Scientist: The target is a glutaredoxin family protein from an Actinomycetales bacterium: MVDESATQDAAAGEDVRIVLYTREDCHLCDVAFAIVEQVSLETGDEFIAVDIDYYPELRERFSDDVPVLAVDGRLVARWRFTAEMLRAALGRE

The starting binder is a nanobody, numbered sequentially along its chain: QVQLVESGGGSVQAGGSLRLSCAASGYTSSIQRIAWFRQAPGKGDERVAVISVRTGLTNYADSVKGRFTISQDNAKNTVYLQMNSLKPEDTALYYCASKDIYPTDGRYTNWGQGTQVTVSS

This is the structural model for those sequences.
Amino acid sequence: MVDESATQDAAAGEDVRIVLYTREDCHLCDVAFAIVEQVSLETGDEFIAVDIDYYPELRERFSDDVPVLAVDGRLVARWRFTAEMLRAALGRE
Amino acid sequence: QVQLVESGGGSVQAGGSLRLSCAASGYTSSIQRIAWFRQAPGKGDERVAVISVRTGLTNYADSVKGRFTISQDNAKNTVYLQMNSLKPEDTALYYCASKDIYPTDGRYTNWGQGTQVTVSS
């Protein structure tokens, strides 16, 4: 029951459900990136990573909170989270 | 700007093997993933394999699992697709594409021109 849509893969530019807010030289951010990449590849849900230090509003908002995980526009977790938490937020349990 | 060039295509008998290469140049440090796609006549594009450049994680289409292997050589900025146990239905134009790390709309933004693979019975 794999719903695919090879025609709907990342080439189609579908809405990106996952946003990971990060910064450079951040060990927790590197761990989070690997978790998100693993889940994204498994489920086909795309993500983007945003370096908060390039955006003053994000830096002010998230300066001590990175990595911050958002799914469908909602903040789900910060600092540490598991692949299971991300799959649950995506509805992929 | 990233440029991708494929090579290694050709004709082979069923059961044979080929190794495709996707050489990346330009601003390659921005690349998040490189994927191989194929387009057979009369069919839409299929993503057959993808590799996460930063993490090394991979994923494959069910149609090629166990037969194809994607790998990378970061020193050469090159991604490979080892294609074993080839079947006539693997005949297609194979091309690679890259997706960047920084915020975009999630699309693969750089595409190679492709290399033809033909598998005869």

Where do they meet?

Colleague: All structures and binding effects here are computed, not measured. The site includes a target helix bearing Phe33, Ala34, Glu37, Gln38, Ser40 and Leu41, a loop with Glu46, and a strand from Phe47 to Asp51. The nanobody's CDR1 and CDR2 loops mainly face the helix, while CDR3 reaches toward the strand. The starting design is our baseline until a mutant surpasses it.

Scientist: Take Ser52Tyr with Thr104Phe. Ser52, in CDR2, hydrogen-bonds to target Glu37, and Thr104, in CDR3, grazes target Ile48. What happens?

Colleague: Predicted binding is greatly reduced, and the mutant has no reliable placement. A tyrosine ring may not fit where serine does, though either edit could be responsible.

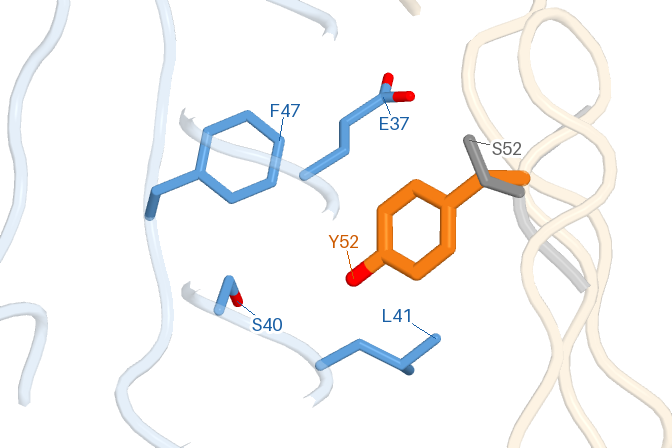
Ser52Tyr near target Glu37 and Leu41, with the old side chain gray, the new one orange and target residues blue. Here and below, any dashes link polar atoms that lie close in one sampled model; a bond that most other predictions lack is treated as absent in the text.

Scientist: What about Leu57Lys, Lys99Asn and Pro103Val? Leu57 rests on target Glu37, Gln38 and Leu41. Lys99 forms a salt bridge with target Glu46 and hydrogen-bonds to the Phe47 backbone. Pro103 lies against target Ile48.

Colleague: This comes out far behind in the prediction, with no dependable binding geometry. Putting charge beside Leu41 and removing it beside Glu46 could both be costly.

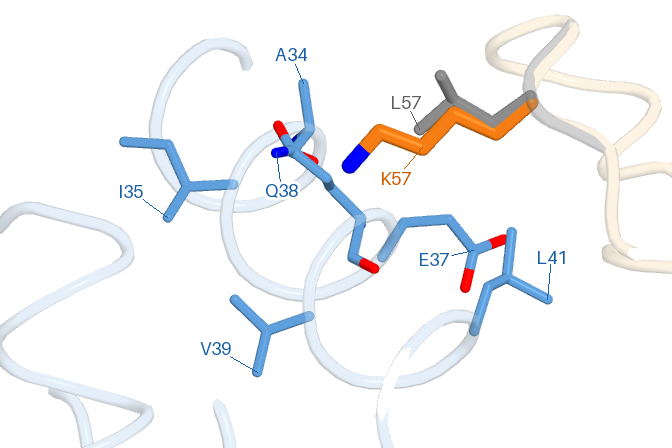
Leu57Lys beside target Glu37, Gln38 and Leu41.

Scientist: And Arg33Ile with Gly106Pro? Arg33, in CDR1, bridges to target Glu37 and Glu46, hydrogen-bonds to Ser40 and leans on Leu41. Gly106 skims target Val16.

Colleague: The modelled interface deteriorates sharply, leaving the docking uncertain. Isoleucine cannot pair with either glutamate, and proline may also strain CDR3.

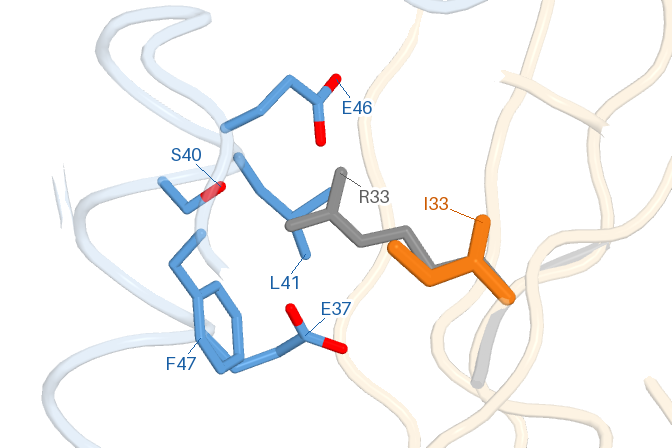
Arg33Ile near target Glu37, Ser40 and Glu46.

Scientist: Suppose we combine Ser52Asn, Asp105Thr and Arg107Gly. Ser52 has its bond to target Glu37, while Asp105 brushes target Val16 and Arg107 brushes Ala10 through Ala12.

Colleague: That is computed to be strongly unfavorable, and no convincing complex emerges. I suspect position 52, which holds the only substantial contact, but the edits are not separated.

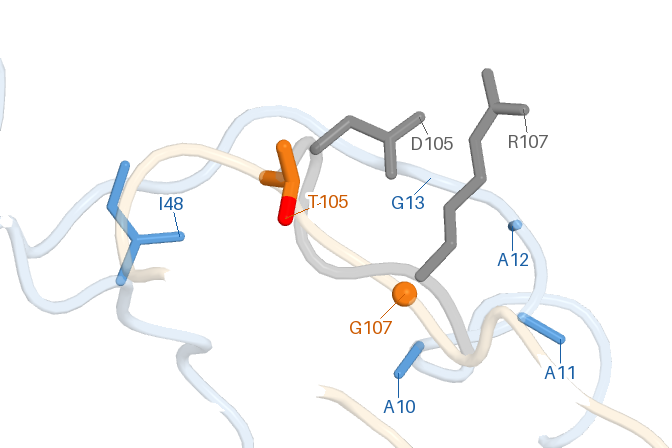
Asp105Thr and Arg107Gly with target Ala10 through Gly13 and Ile48.

Scientist: How does Arg33His fare with Asp105Leu? These replace the arginine spanning target Glu37 and Glu46 and the aspartate near Val16.

Colleague: It falls far behind in the prediction, without a trustworthy pose. Histidine is shorter and mostly neutral, so it probably cannot serve both acids.

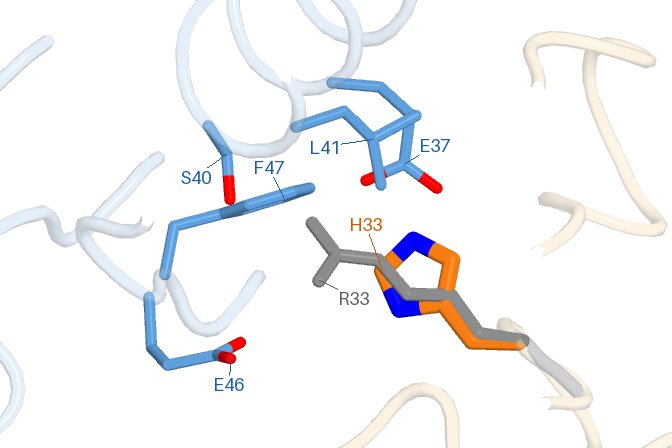
Arg33His near target Glu37 and Glu46.

Scientist: Consider Thr58Met and Pro103Leu. Thr58, in CDR2, just reaches target Leu41, and Pro103 sits on Ile48.

Colleague: Predicted binding is essentially unchanged, so the baseline stays. Met58 and Leu103 meet those same partners only lightly, and binder Lys99 loses its bond to the target backbone. Neither that bond nor the proline's packing seems essential.

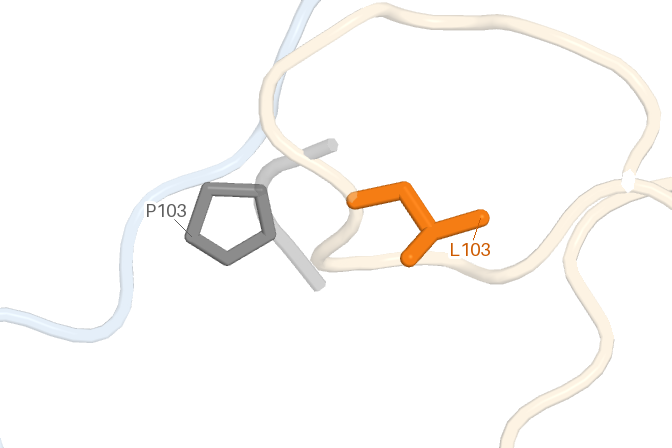
Pro103Leu, with no target residue close enough to be drawn.

Scientist: What of Pro103Ser with Asp105Thr, again changing the residues by target Ile48 and Val16?

Colleague: The mutant comes out ahead in the prediction and becomes the baseline. Ser103 grazes target Ile48, and Thr105 grazes Val16 and Ile48. Binder Arg54 loses its salt bridge to target Asp30 and its packing on Phe33. These contacts do not explain the gain, although shedding a negative charge may suit an acidic target.

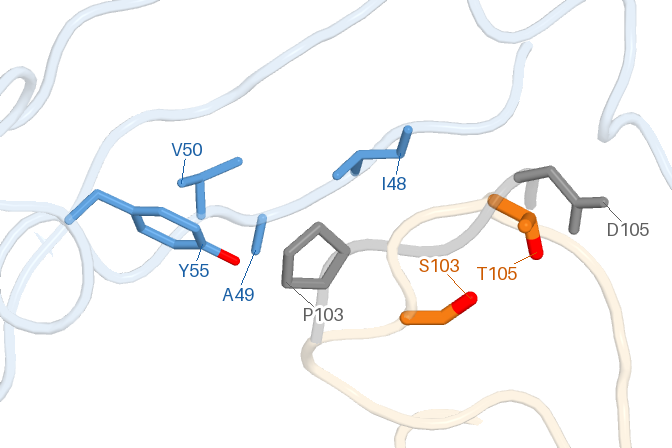
Pro103Ser and Asp105Thr near target Ile48, Val50 and Tyr55.

Scientist: From there, try Thr104Pro and Gly106Ala. Thr104 skims target Ile48, and Gly106 now lies loosely by Val16 and Glu46 through Ile48.

Colleague: The modelled interface improves, and both edits are carried forward. Ala106 packs against target Glu46 while Pro104 remains peripheral, though binder Lys99 gives up its backbone bond. The added methyl may fill a small gap, and both edits could steady the loop.

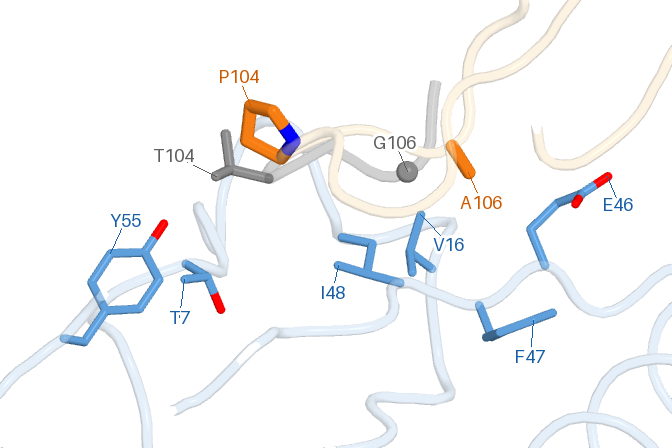
Thr104Pro and Gly106Ala near target Glu46, Ile48 and Tyr55.

Scientist: What if we pair Arg33Trp with Lys99Arg? Both original residues form salt bridges with target Glu46, and Arg33 also with Glu37.

Colleague: Predicted binding drops steeply, and the nanobody finds no clear position. Position 99 stays positive, which suggests the bulky, uncharged tryptophan is the larger problem.

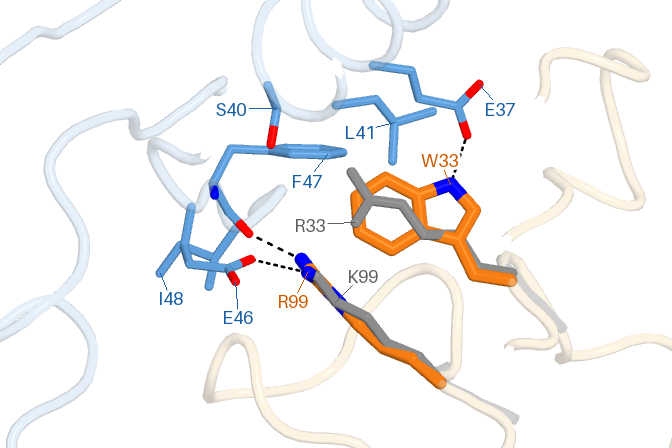
Arg33Trp and Lys99Arg near target Glu37, Glu46 and Phe47.

Scientist: And Ser52Ile with Leu57Val? Ser52 bonds to target Glu37, and Leu57 currently covers Glu37 and Gln38.

Colleague: The pair is computed to be highly unfavorable, with the arrangement left unresolved. Isoleucine offers no hydroxyl, and valine shortens the reach. Every replacement of Ser52 so far is larger, so space may be tight there.

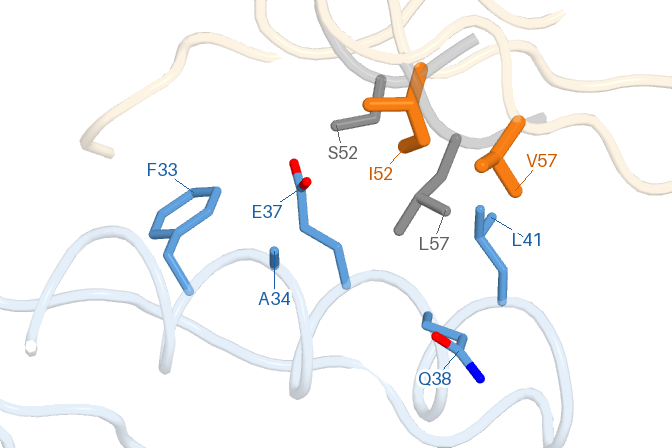
Ser52Ile and Leu57Val facing target Ala34, Glu37 and Leu41.

Scientist: How about Thr55Ser and Ile101Val? Thr55, in CDR2, nestles against target Phe33, Ala34 and Glu37. Ile101, in CDR3, has faint contact with Phe33 and Ala49.

Colleague: The modelled interface deteriorates badly. Val101 does pack on target Phe33, but Ser55 holds no lasting contact. Binder Leu57 also slips off target Glu37, and binder Tyr102 loses a hydrogen bond to target Glu24. Threonine's methyl may help seat CDR2 on the helix.

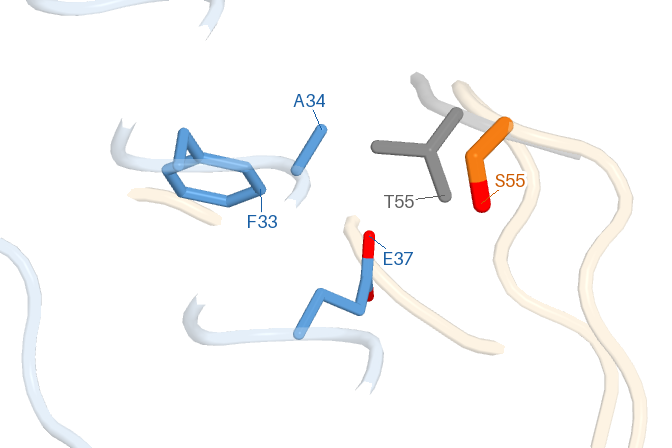
Thr55Ser beside target Phe33, Ala34 and Glu37.

Scientist: Take Tyr102Met with Pro104His. Tyr102 bonds to target Glu24 and lies along target Ala49, Val50 and Asp51. Pro104 grazes Ile48.

Colleague: Predicted binding is much reduced. His104 packs on and hydrogen-bonds to target Tyr55, and binder Ile101 settles on Phe33. Met102, however, keeps only Ala49 and Asp51. Losing tyrosine's broad ring and hydroxyl plausibly outweighs those gains.

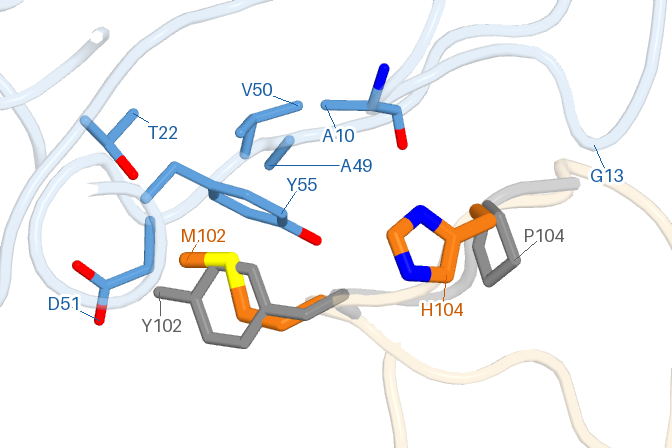
Tyr102Met and Pro104His near target Ala49, Asp51 and Tyr55.

Scientist: What do Leu57Ile, Ile101Leu and Pro104Gln do together? Leu57 rests on target Glu37 and Gln38, Ile101 skims Phe33 and Ala49, and Pro104 skims Ile48.

Colleague: They are computed to be favorable, giving a new baseline. Ile57 packs on target Ala34, Gln38 and Leu41, and Leu101 on Phe33. Gln104 brushes Thr7, Ile48 and Tyr55. Binder Gln32 and Thr55 lose packing on target Phe47 and Glu37, respectively. Different branching may fit the helix's nonpolar surface better, but no single edit can take the credit.

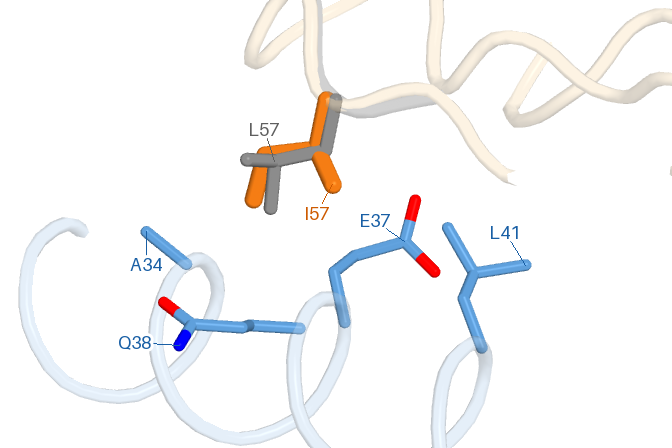
Leu57Ile beside target Ala34, Gln38 and Leu41.

Scientist: Consider Val50Ala and Lys99Ile. The binder's Val50 presses on target Leu41, and Lys99 pairs with Glu46.

Colleague: This mutant lands far behind in the prediction. Both new residues only graze those partners, and binder Arg33 stops packing on target Glu37, though Arg54 regains its bridge to target Asp30. Losing a hydrophobic contact and a charge pair together probably explains it.

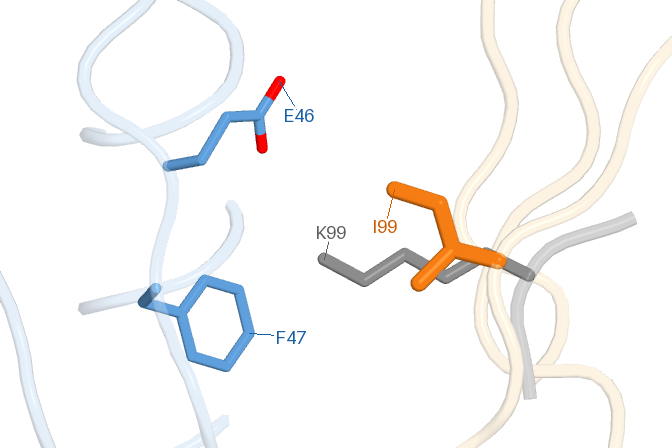
Lys99Ile near target Glu46 and Phe47.

Scientist: And Arg33Thr with Thr105Ile? Arg33 still links target Glu37, Ser40 and Glu46, while Thr105 just reaches Ile48.

Colleague: Predicted binding is severely reduced, with no credible docking. Threonine is polar, but presumably lacks the length and charge that this spot calls for.

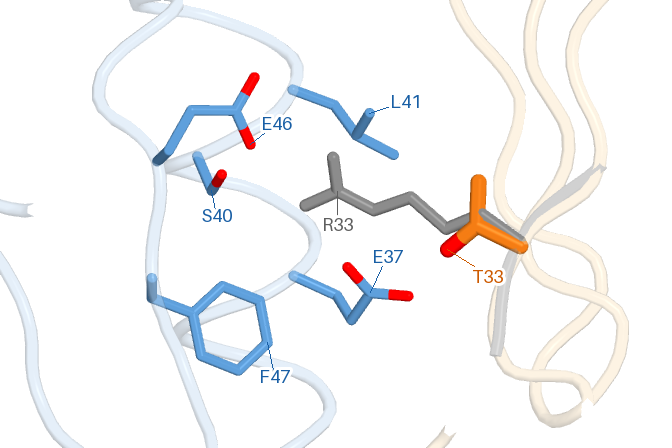
Arg33Thr near target Glu37, Ser40 and Glu46.

Scientist: What about Leu101Met and Ala106Leu, whose current residues sit on target Phe33 and Glu46, respectively?

Colleague: The mutant comes out behind in the prediction. Met101 keeps Phe33, and Leu106 spreads over target Asp15, Val16 and Glu46. The wider contact does not account for the loss. Perhaps leucine shields those acids from water, or flexible methionine costs more to hold in place.

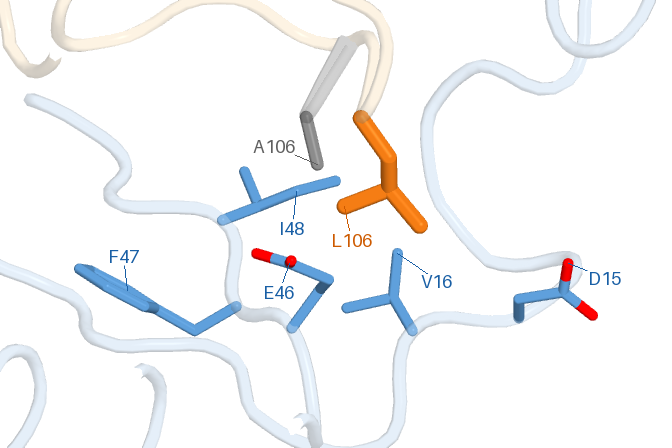
Ala106Leu near target Asp15, Val16 and Glu46.

Scientist: Suppose we make Gln32Arg and Arg107Val. Gln32, in CDR1, leans on target Phe33 and hydrogen-bonds to Glu37. Arg107 now has no persistent partner.

Colleague: The modelled interface deteriorates markedly. Yet Arg32 bridges to target Glu37 and Glu46, packs on Phe33 and Phe47, and bonds to the Phe47 backbone. Val107 brushes target Ala10, and binder Arg54 regains Asp30. The contacts leave this unexplained. Arg32 might compete with the binder's Arg33 and Lys99, or Arg107 might matter indirectly.

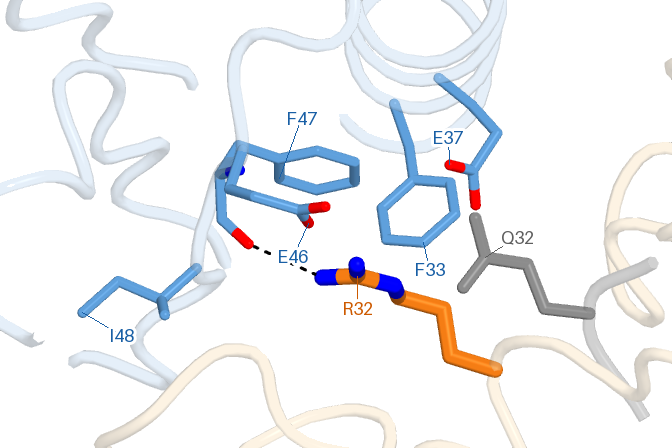
Gln32Arg near target Phe33, Glu37, Glu46 and Phe47.

Scientist: How does Arg33Asn do with Ala106Thr? Arg33 holds both target Glu37 and Glu46, and Ala106 rests on Glu46.

Colleague: It is computed to be very unfavorable. Asn33 has no stable target contact, while Thr106 packs on Val16 and Glu46. Binder Arg54, Thr55 and Gln104 gain polar links to target Asp30, Glu37 and Tyr55, respectively, and binder Ser52 and Tyr102 lose some packing. Scattered new bonds apparently cannot replace the arginine's network.

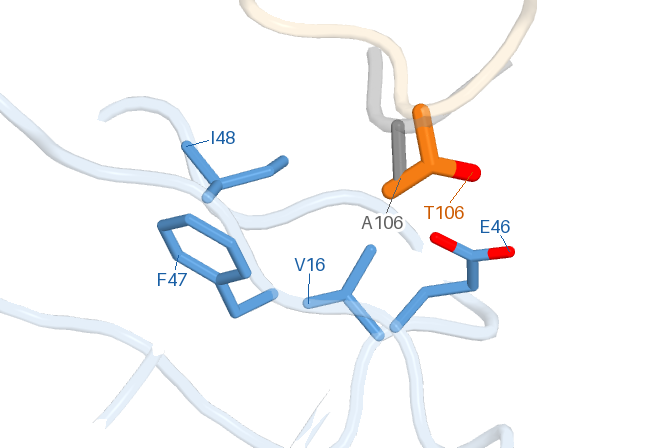
Ala106Thr near target Val16 and Glu46.

Scientist: Which design is best overall?

Colleague: The one carrying Leu57Ile, Ile101Leu, Pro103Ser, Thr104Gln, Asp105Thr and Gly106Ala. It comes out far ahead of the start in the prediction, with a confidently modelled interface: QVQLVESGGGSVQAGGSLRLSCAASGYTSSIQRIAWFRQAPGKGDERVAVISVRTGITNYADSVKGRFTISQDNAKNTVYLQMNSLKPEDTALYYCASKDLYSQTARYTNWGQGTQVTVSS

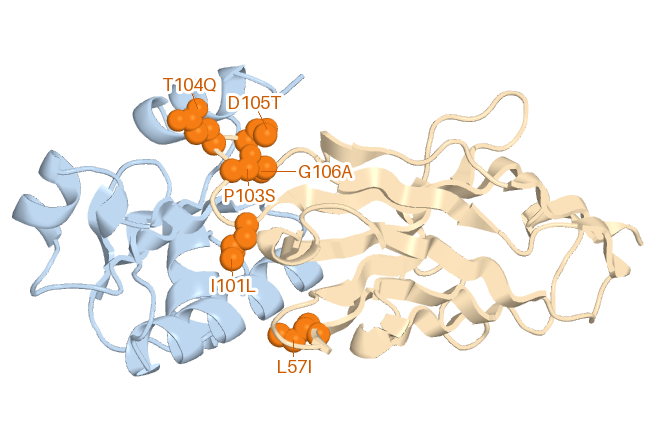
The final complex, with the target pale blue, the binder pale orange and side chains that differ from the start as orange spheres.

Scientist: So what does this target want from a binder?

Colleague: The predictions favor well-placed positive charge: binder Arg33 between target Glu37 and Glu46, and Lys99 at Glu46. Every mutant lacking either falls far behind, although each carries other edits too. Binder Gln32 and the small Ser52 add hydrogen bonds to target Glu37.

Around that polar center, they favor closely fitting nonpolar groups. Binder Val50 and Ile57 cover target Leu41, while Thr55 and Leu101 meet target Phe33. Binder Tyr102 lays its ring along the strand and bonds to target Glu24, which also pairs with binder Arg54 in the final design. Alanine suits position 106, and positions 103 to 105 touch lightly and leave some room for variation.

The predictions argue for avoiding replacement of Arg33, Lys99 or Tyr102, enlargement of Ser52 or Ala106, and trimming of the binder's Val50 or Thr55. They also caution against adding charge or bulk just to collect contacts, since a busier interface can still be computed to bind less well.